Shaping a minibinder to the edge of a Calx-beta domain

An exposed stretch of β-strand poses a chemical problem: its backbone already hydrogen-bonds with water, so a binder must replace those bonds while fitting side chains around the neighbouring oily and polar groups. Here that surface belongs to a Calx-beta domain-containing protein from Alphaproteobacteria, and the binder has 75 residues.

Target: MNSDVGAKTLTSTGTIQSGRTRLLSIYYVGHASAGTLTFKDGGASGTQKLVITTPASSAADQYQVDIPLDGILFKTDMHLTISNVTSVTVFVTPITADTDNG

Starting binder: GTTHIFQAKSEKQAKKVKERIIKLAGASEEEVEVYPGKNGNGVFIMMSEEVFEKAKKKDPKTFAEIMKELFSKEN

Predicted starting complex, target first:
């Protein structure tokens, strides 16, 4: 049961989630031009963890992509650079020290 | 390492791109995954940075053609 999943939305580039977290799923609204979503750990100059490349579509289209397994770990924060994607909502879960094998 | 996800326009396109990437990178079937988006909306291709870079390095022109096809609206 994922009752503790947090959600946060950005429409422009910025830090979307502070602190240690796991990215579980990404919901996004399309754009007329092909685009990218770049997720970095540690700010705009941080370590690149995930790149999603999207086709040209429209703001009437919405998609959600689930990250397999246990998601992707961000140790410091989650910075999202948005190019030609109308809106992005991330779904994250907090990480407790007792369950962190990393 | 960076995870790369590409949204494809159809399952047929996604599977064809997967086959081409595997061939270029010398990867296994398990190293490139094709799966549907939530509620069946969209189709996605997932691979590691290693697979991505191997494919790109092996034949940059073919790789660029694959990416251009993925970027365009309806081909």
């Amino acid at each position: 049961m994922n009752s503790d999943v947090g959600a946060k939305t950005l429409t422009s580039t910025g830090t979307i989630q502070s602190g240690r977290t796991r990215l579980l799923s990404i919901y996004y609204v399309g754009h007329a031009s092909a685009g990218t979503l770049t997720f970095k750990d540690g700010g705009a100059s941080g370590t690149q963890k995930l790149v999603i490349t999207t086709p040209a579509s429209s703001a009437a289209d919405q998609y959600q992509v689930d990250i397999p397994l246990d998601g992707i770990l961000f140790k410091t924060d989650m910075h999202l650079t948005i190019s030609n994607v109308t809106s992005v909502t991330v779904f994250v879960t907090p990480i407790t020290a007792d369950t962190d094998n990393g | 390492g960076t995870t790369h996800i590409f949204q494809a326009k159809s399952e047929k396109q996604a599977k064809k791109v997967k086959e081409r990437i595997i061939k270029l990178a010398g990867a296994s079937e398990e190293e490139v995954e094709v799966y549907p988006g939530k509620n069946g909306n969209g189709v996605f291709i997932m691979m590691s940075e290693e697979v991505f870079e191997k494919a790109k390095k092996k034949d940059p022109k073919t790789f660029a053609e694959i990416m251009k096809e993925l970027f365009s609206k309806e081909n």

All structures and outcomes here are computed, with predicted complexes judged at their interface, and none is measured. Each design is compared with the baseline, the best design so far. Mutations are always in the binder, and target residues are marked as such. At the start, the binder's first strand pairs with the target's backbone from Lys49 to Thr53.

1. What follows from glutamate in place of Tyr35 and tyrosine in place of Phe44? A large predicted loss. Tyr35 touches target Val65 and hydrogen-bonds to the backbone of target Asp66, whereas glutamate makes no lasting contact. Tyr44, on the adjacent strand, takes over that bond but loses target Tyr28. A charge probably makes a poor cover for valine, though either mutation could be responsible.

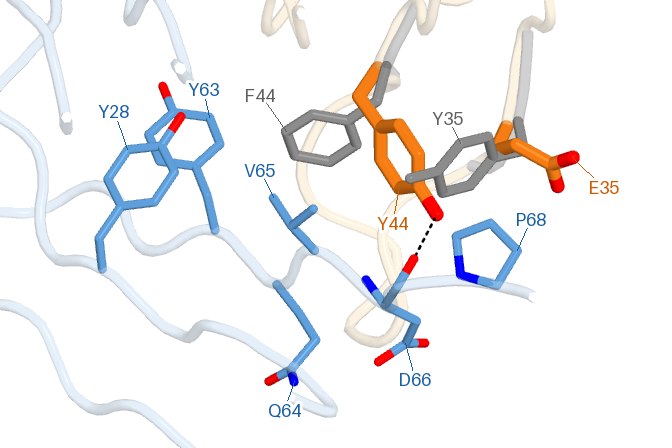
Tyrosine in place of Phe44 and glutamate in place of Tyr35 near target Tyr28, Val65 and Asp66, with old side chains gray, new ones orange and target residues blue. Here and below, any dashes link polar atoms that lie close in one sampled model; the text follows the consensus of the predictions, so the two can differ.

2. How does phenylalanine in place of Gln7 fare, with serine in place of Asn41? The modelled interface deteriorates sharply. Gln7, in the first strand, hydrogen-bonds to target Tyr28 and the backbone of target Thr53. The ring offers nonpolar contact but keeps neither bond, likely a poor exchange. Loop position 41 only grazes the target with either residue.

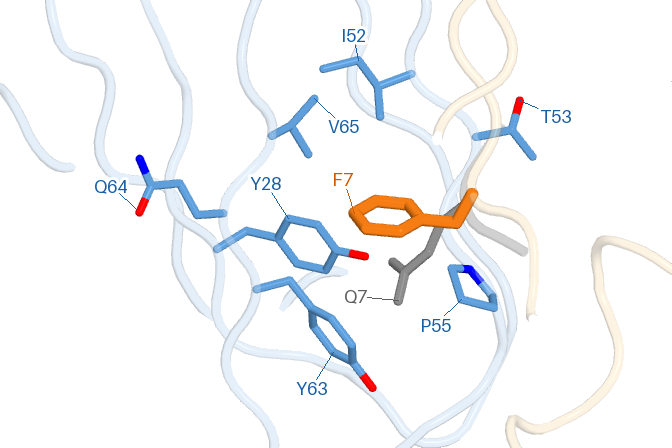
Phenylalanine in place of Gln7, among target Tyr28, Pro55, Tyr63 and Val65.

3. What about arginine in place of Gln7 and tryptophan in place of Phe44? The predicted loss is large. Arginine still lies against target Pro55 and Tyr63 but forms neither of glutamine's bonds, so polarity alone seems insufficient. Tryptophan keeps target Val65 and loses target Tyr28.

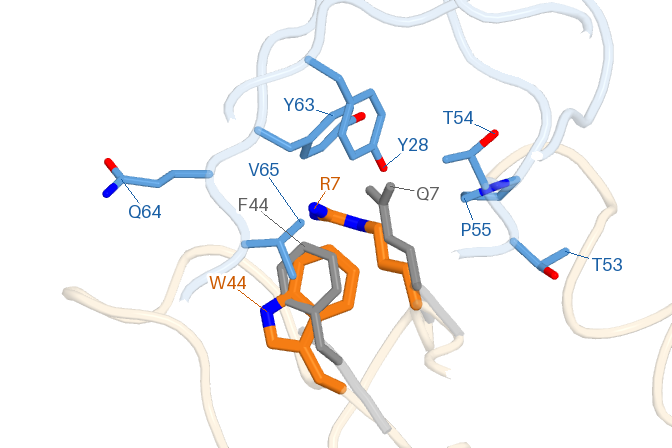
Arginine in place of Gln7 and tryptophan in place of Phe44, near target Tyr28, Tyr63 and Val65.

4. Does tyrosine in place of Phe71, with glutamine in place of Lys73, change much? The modelled interface is about level. At the end of the last helix, tyrosine retains the ring's contacts with target Ala34 and Thr53, though a backbone bond to target Ala56 goes. Gln73 merely brushes the target. The baseline stays.

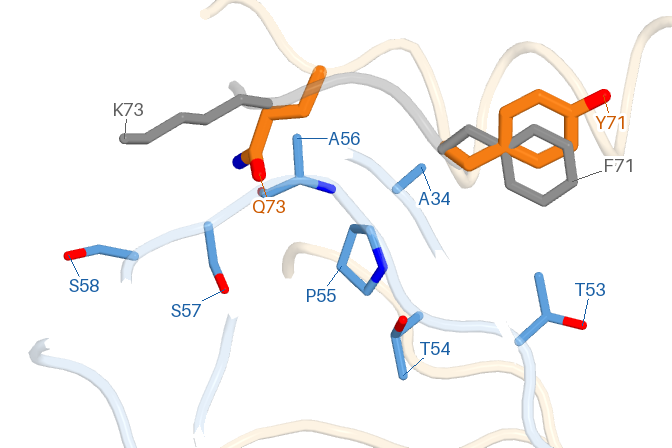
Tyrosine in place of Phe71 and glutamine in place of Lys73, beside target Ala34, Thr53 and Ala56.

5. What comes of isoleucine in place of Thr3 and tyrosine in place of Phe6, both in the first strand? A predicted loss. Isoleucine preserves the strand pairing and additionally reaches target Ile72, while tyrosine still touches target Thr53. The contacts do not explain the decline.

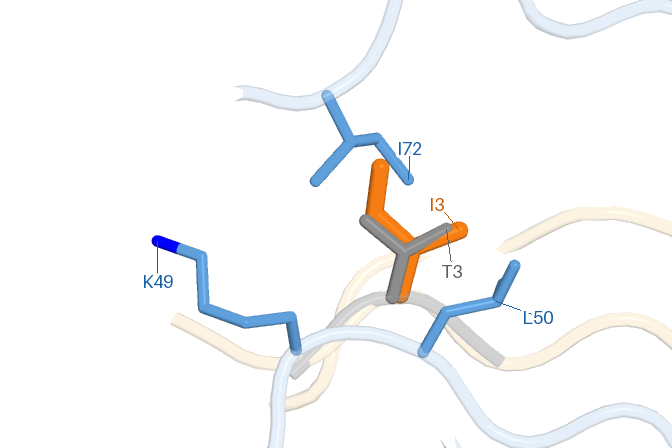
Isoleucine in place of Thr3, near target Lys49, Leu50 and Ile72.

6. How do asparagine in place of Thr2 and tryptophan in place of Tyr35 compare? The prediction is essentially unchanged, and neither is kept. Near the chain's start, asparagine trades a bond to the backbone of target Gln48 for bonds to its side chain and the backbone of target Leu50. Tryptophan preserves tyrosine's contacts and adds target Pro68, suggesting that another hydrogen-bonding aromatic can serve here.

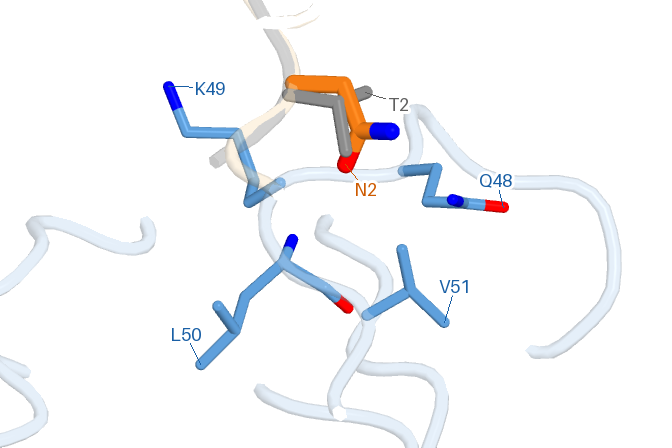
Asparagine in place of Thr2, beside target Gln48 and Leu50.

7. What happens at the chain's ends with serine in place of Gly1 and isoleucine in place of Glu74? The modelled interface improves. Glu74 has no stable partner, but isoleucine rests against target Pro55 and Ser57 and forms a backbone bond with target Ala56. A nonpolar side chain plausibly suits the proline ring. Ser1 remains marginal, although its effect is not isolated. Both mutations enter the baseline.

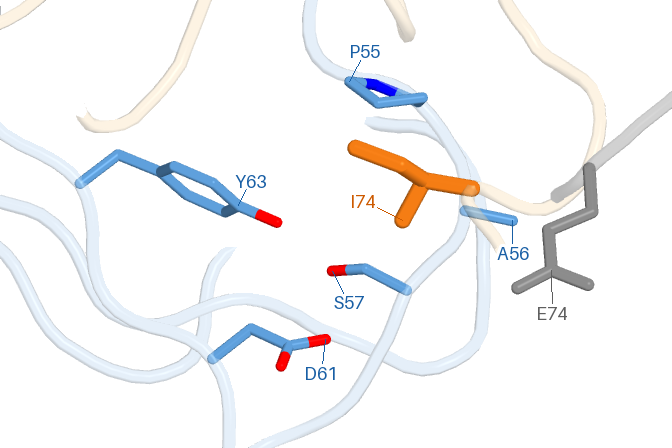
Isoleucine in place of Glu74 near target Pro55, Ala56 and Ser57, with the old binder laid onto the new pose.

8. Can the first strand take valine in place of Ile5 and tryptophan in place of Gln7? The predicted loss is large, and the binder cannot be placed reliably. In the baseline, Ile5 meets the target's oily Leu50, Ile52 and Val65. Valine may underfill that patch, and tryptophan lacks glutamine's amide, but no dependable contacts are available to check either idea.

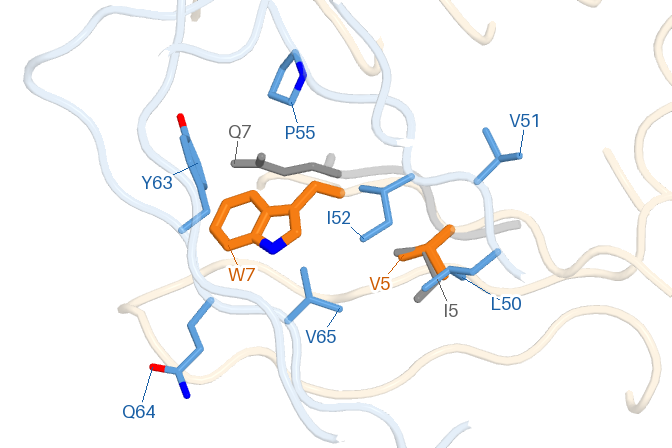
Valine in place of Ile5 and tryptophan in place of Gln7, near target Leu50, Ile52, Tyr63 and Val65.

9. And leucine in place of Ile5, with asparagine in place of Ser72? The modelled interface deteriorates. Leucine keeps the backbone bonds and target Leu50 and Ile52, but misses target Val65. Position 72 stays peripheral. Isoleucine's branching may fit better, although designs 4 and 6 lose the same contact without an overall cost.

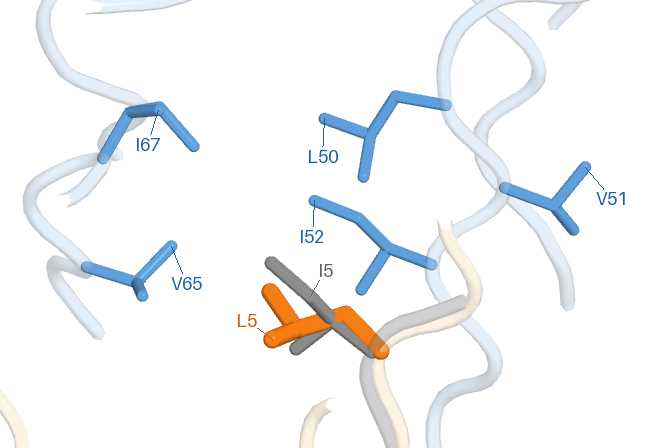
Leucine in place of Ile5, among target Leu50, Ile52 and Val65.

10. What results from asparagine in place of both Thr2 and Lys38? A large predicted loss, with no trustworthy placement. In the baseline, loop residue Lys38 lies along target Gln64 and shares a backbone bond with it. Since Asn2 is tolerated in design 6, suspicion falls on replacing the lysine, without proof.

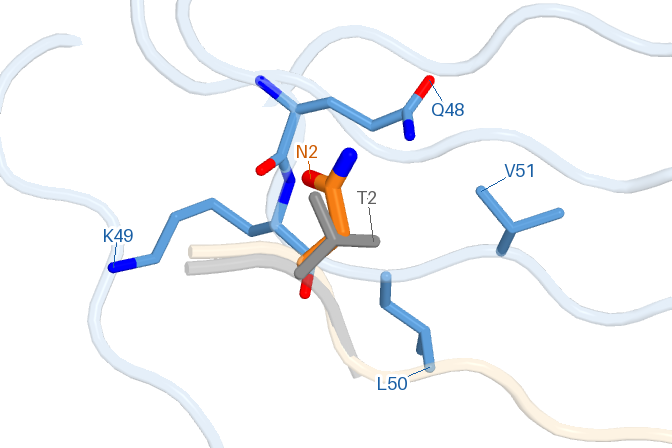
Asparagine in place of Thr2 near target Gln48 and Leu50, with the variant laid onto the earlier design's pose.

11. Where does leucine in place of both Phe44 and Lys73 lead? To a steep predicted loss. Leu44 touches target Val65 and Pro68 but leaves target Tyr28, and Gln7 loses its backbone bond. Leu73 finds no steady partner. Hydrophobicity alone apparently does not reproduce phenylalanine's fit.

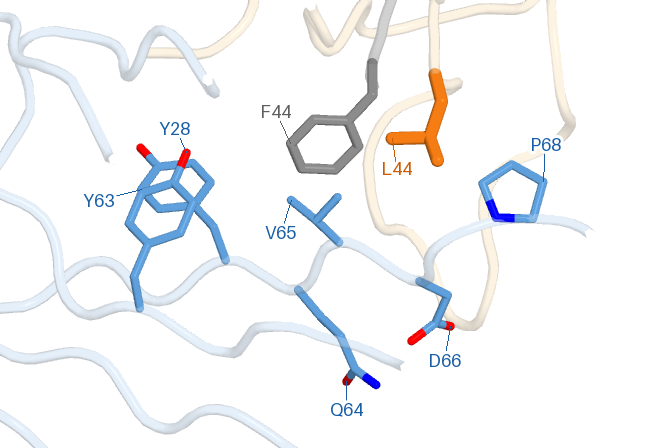
Leucine in place of Phe44, near target Tyr28, Val65 and Pro68.

12. What is the effect of glutamine in place of Ile5 and proline in place of Ile74? The modelled interface deteriorates severely, leaving the binder's position uncertain. Glutamine would bring an amide into an oily patch, and proline has no backbone NH to donate. Either could account for the result.

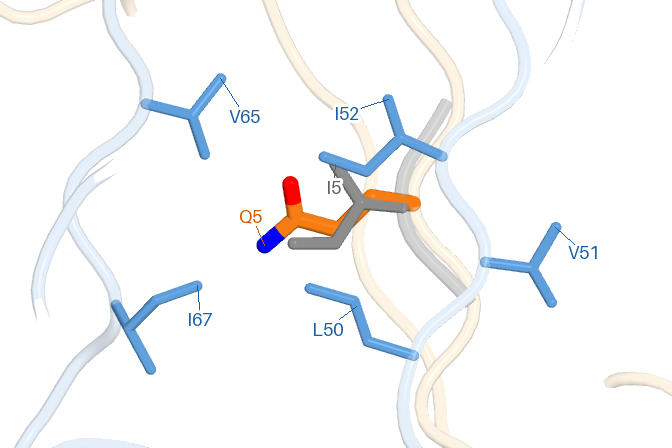
Glutamine in place of Ile5, near target Leu50, Ile52 and Val65.

13. What do alanine in place of Gly42 and leucine in place of Phe71 bring? A predicted gain. Where glycine only skims target Tyr63, alanine's methyl group settles against it, perhaps filling a small gap beside the loop. Leucine gives up target Thr53 but keeps target Ala34 and the backbone bond to target Ala56. The credit cannot be divided, and both mutations join the baseline.

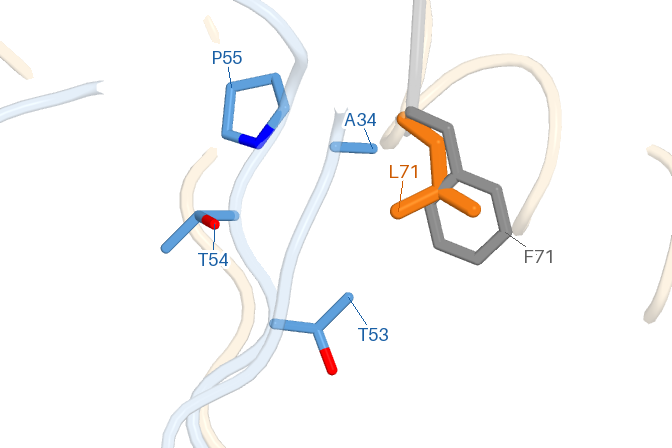
Leucine in place of Phe71, beside target Ala34 and Thr53.

14. How does the binder respond to arginine in place of Asn41 and proline in place of Leu70? With a large predicted loss. In this baseline, Asn41 hydrogen-bonds to the backbone of target Gln62, and arginine does not. Proline may distort the last helix, since binder residues 71 and 74 both lose their backbone bonds to target Ala56.

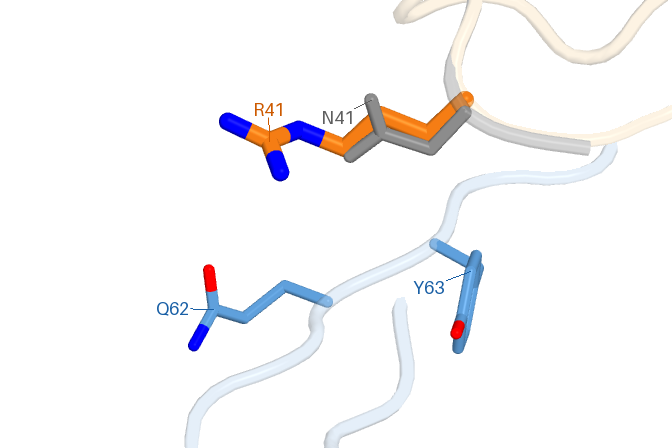
Arginine in place of Asn41, beside target Gln62 and Tyr63.

15. What of tryptophan in place of Phe44, with arginine in place of Lys73? The modelled interface deteriorates. Arginine adds a bond to the backbone of target Ser57, but tryptophan loses target Tyr28 and Gln64 while reaching target Tyr63. Gln7 also loses its backbone bond, so the larger ring may disturb the strand pairing.

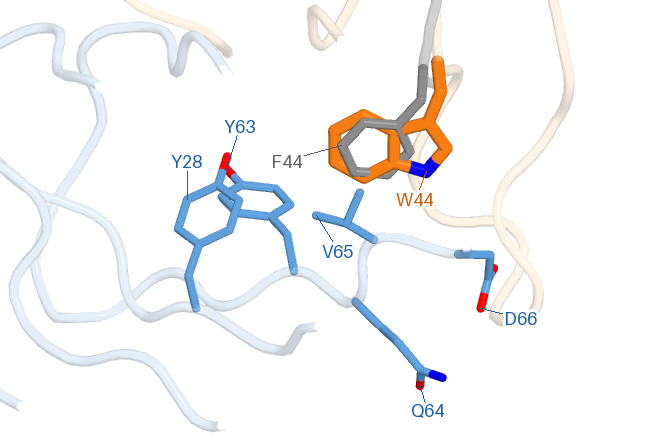
Tryptophan in place of Phe44, among target Tyr28, Tyr63, Gln64 and Val65.

16. What follows from isoleucine in place of Met46 and valine in place of Ser72? A large predicted loss, with no reliable binding arrangement. In the baseline, Met46 extends from the third strand to target Pro68, while Ser72 is peripheral. Methionine's flexible reach may matter, but the cause is unresolved.

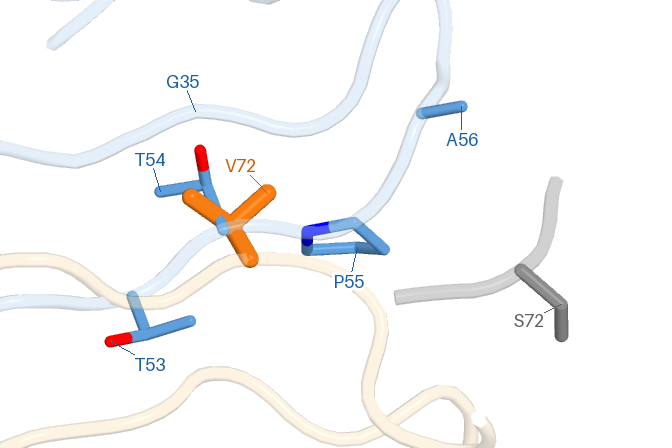
Valine in place of Ser72 near target Pro55 and Ala56, with the variant laid onto the earlier design's pose.

17. How do tryptophan in place of Asn41 and tyrosine in place of Ile74 fare? The modelled interface deteriorates greatly. Neither ring holds a steady contact, so the old links to target Gln62 and Pro55 from these positions disappear, as does the bond from Gln7 to target Tyr28. These loop positions may be unable to accommodate such bulk against the target.

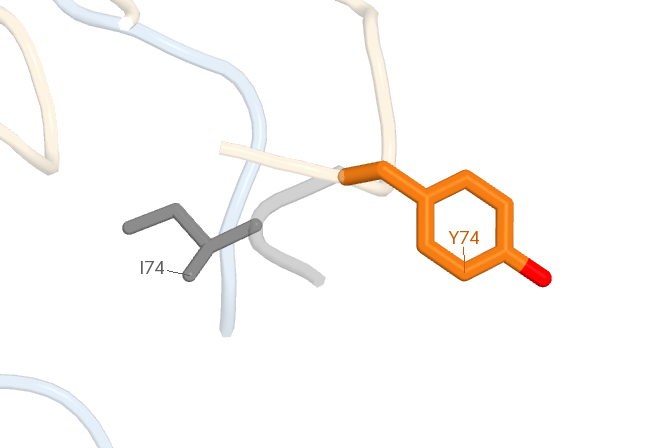
Tyrosine in place of Ile74, with the old binder laid onto the new pose and no target residue close enough to be drawn.

Design 13 is the best overall, carrying Ser1, Ala42, Leu71 and Ile74. It is a large predicted gain over the start, with a confidently modelled interface.

Final binder: STTHIFQAKSEKQAKKVKERIIKLAGASEEEVEVYPGKNGNAVFIMMSEEVFEKAKKKDPKTFAEIMKELLSKIN

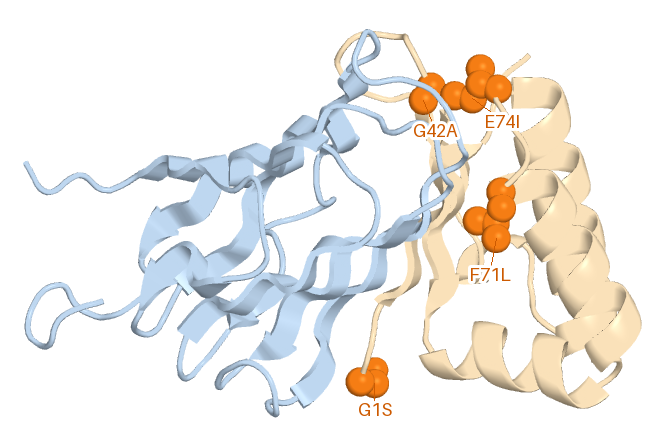
The final complex, with the target pale blue, the binder pale orange and side chains that differ from the start as orange spheres.

What does this target want? The predictions favor a binder strand paired with target residues 49 to 53, with Ile5 against the oily patch and Gln7 hydrogen-bonding to target Tyr28. Around target Val65 they favor phenylalanine at binder position 44 and a hydrogen-bonding aromatic at 35, flanked by Lys38 and Met46. At the margins they favor compact side chains: binder Asn41 and Ala42 by target Gln62 and Tyr63, and binder Leu71 and Ile74 by target Ala34 and Pro55.

The predictions argue against replacing Ile5, Gln7 or Phe44, putting a charge at 35, or introducing proline or bulky residues around the binder's tail and position 41. Because every design changes two residues, these preferences are inferences, and whether any of the designs really binds is unknown.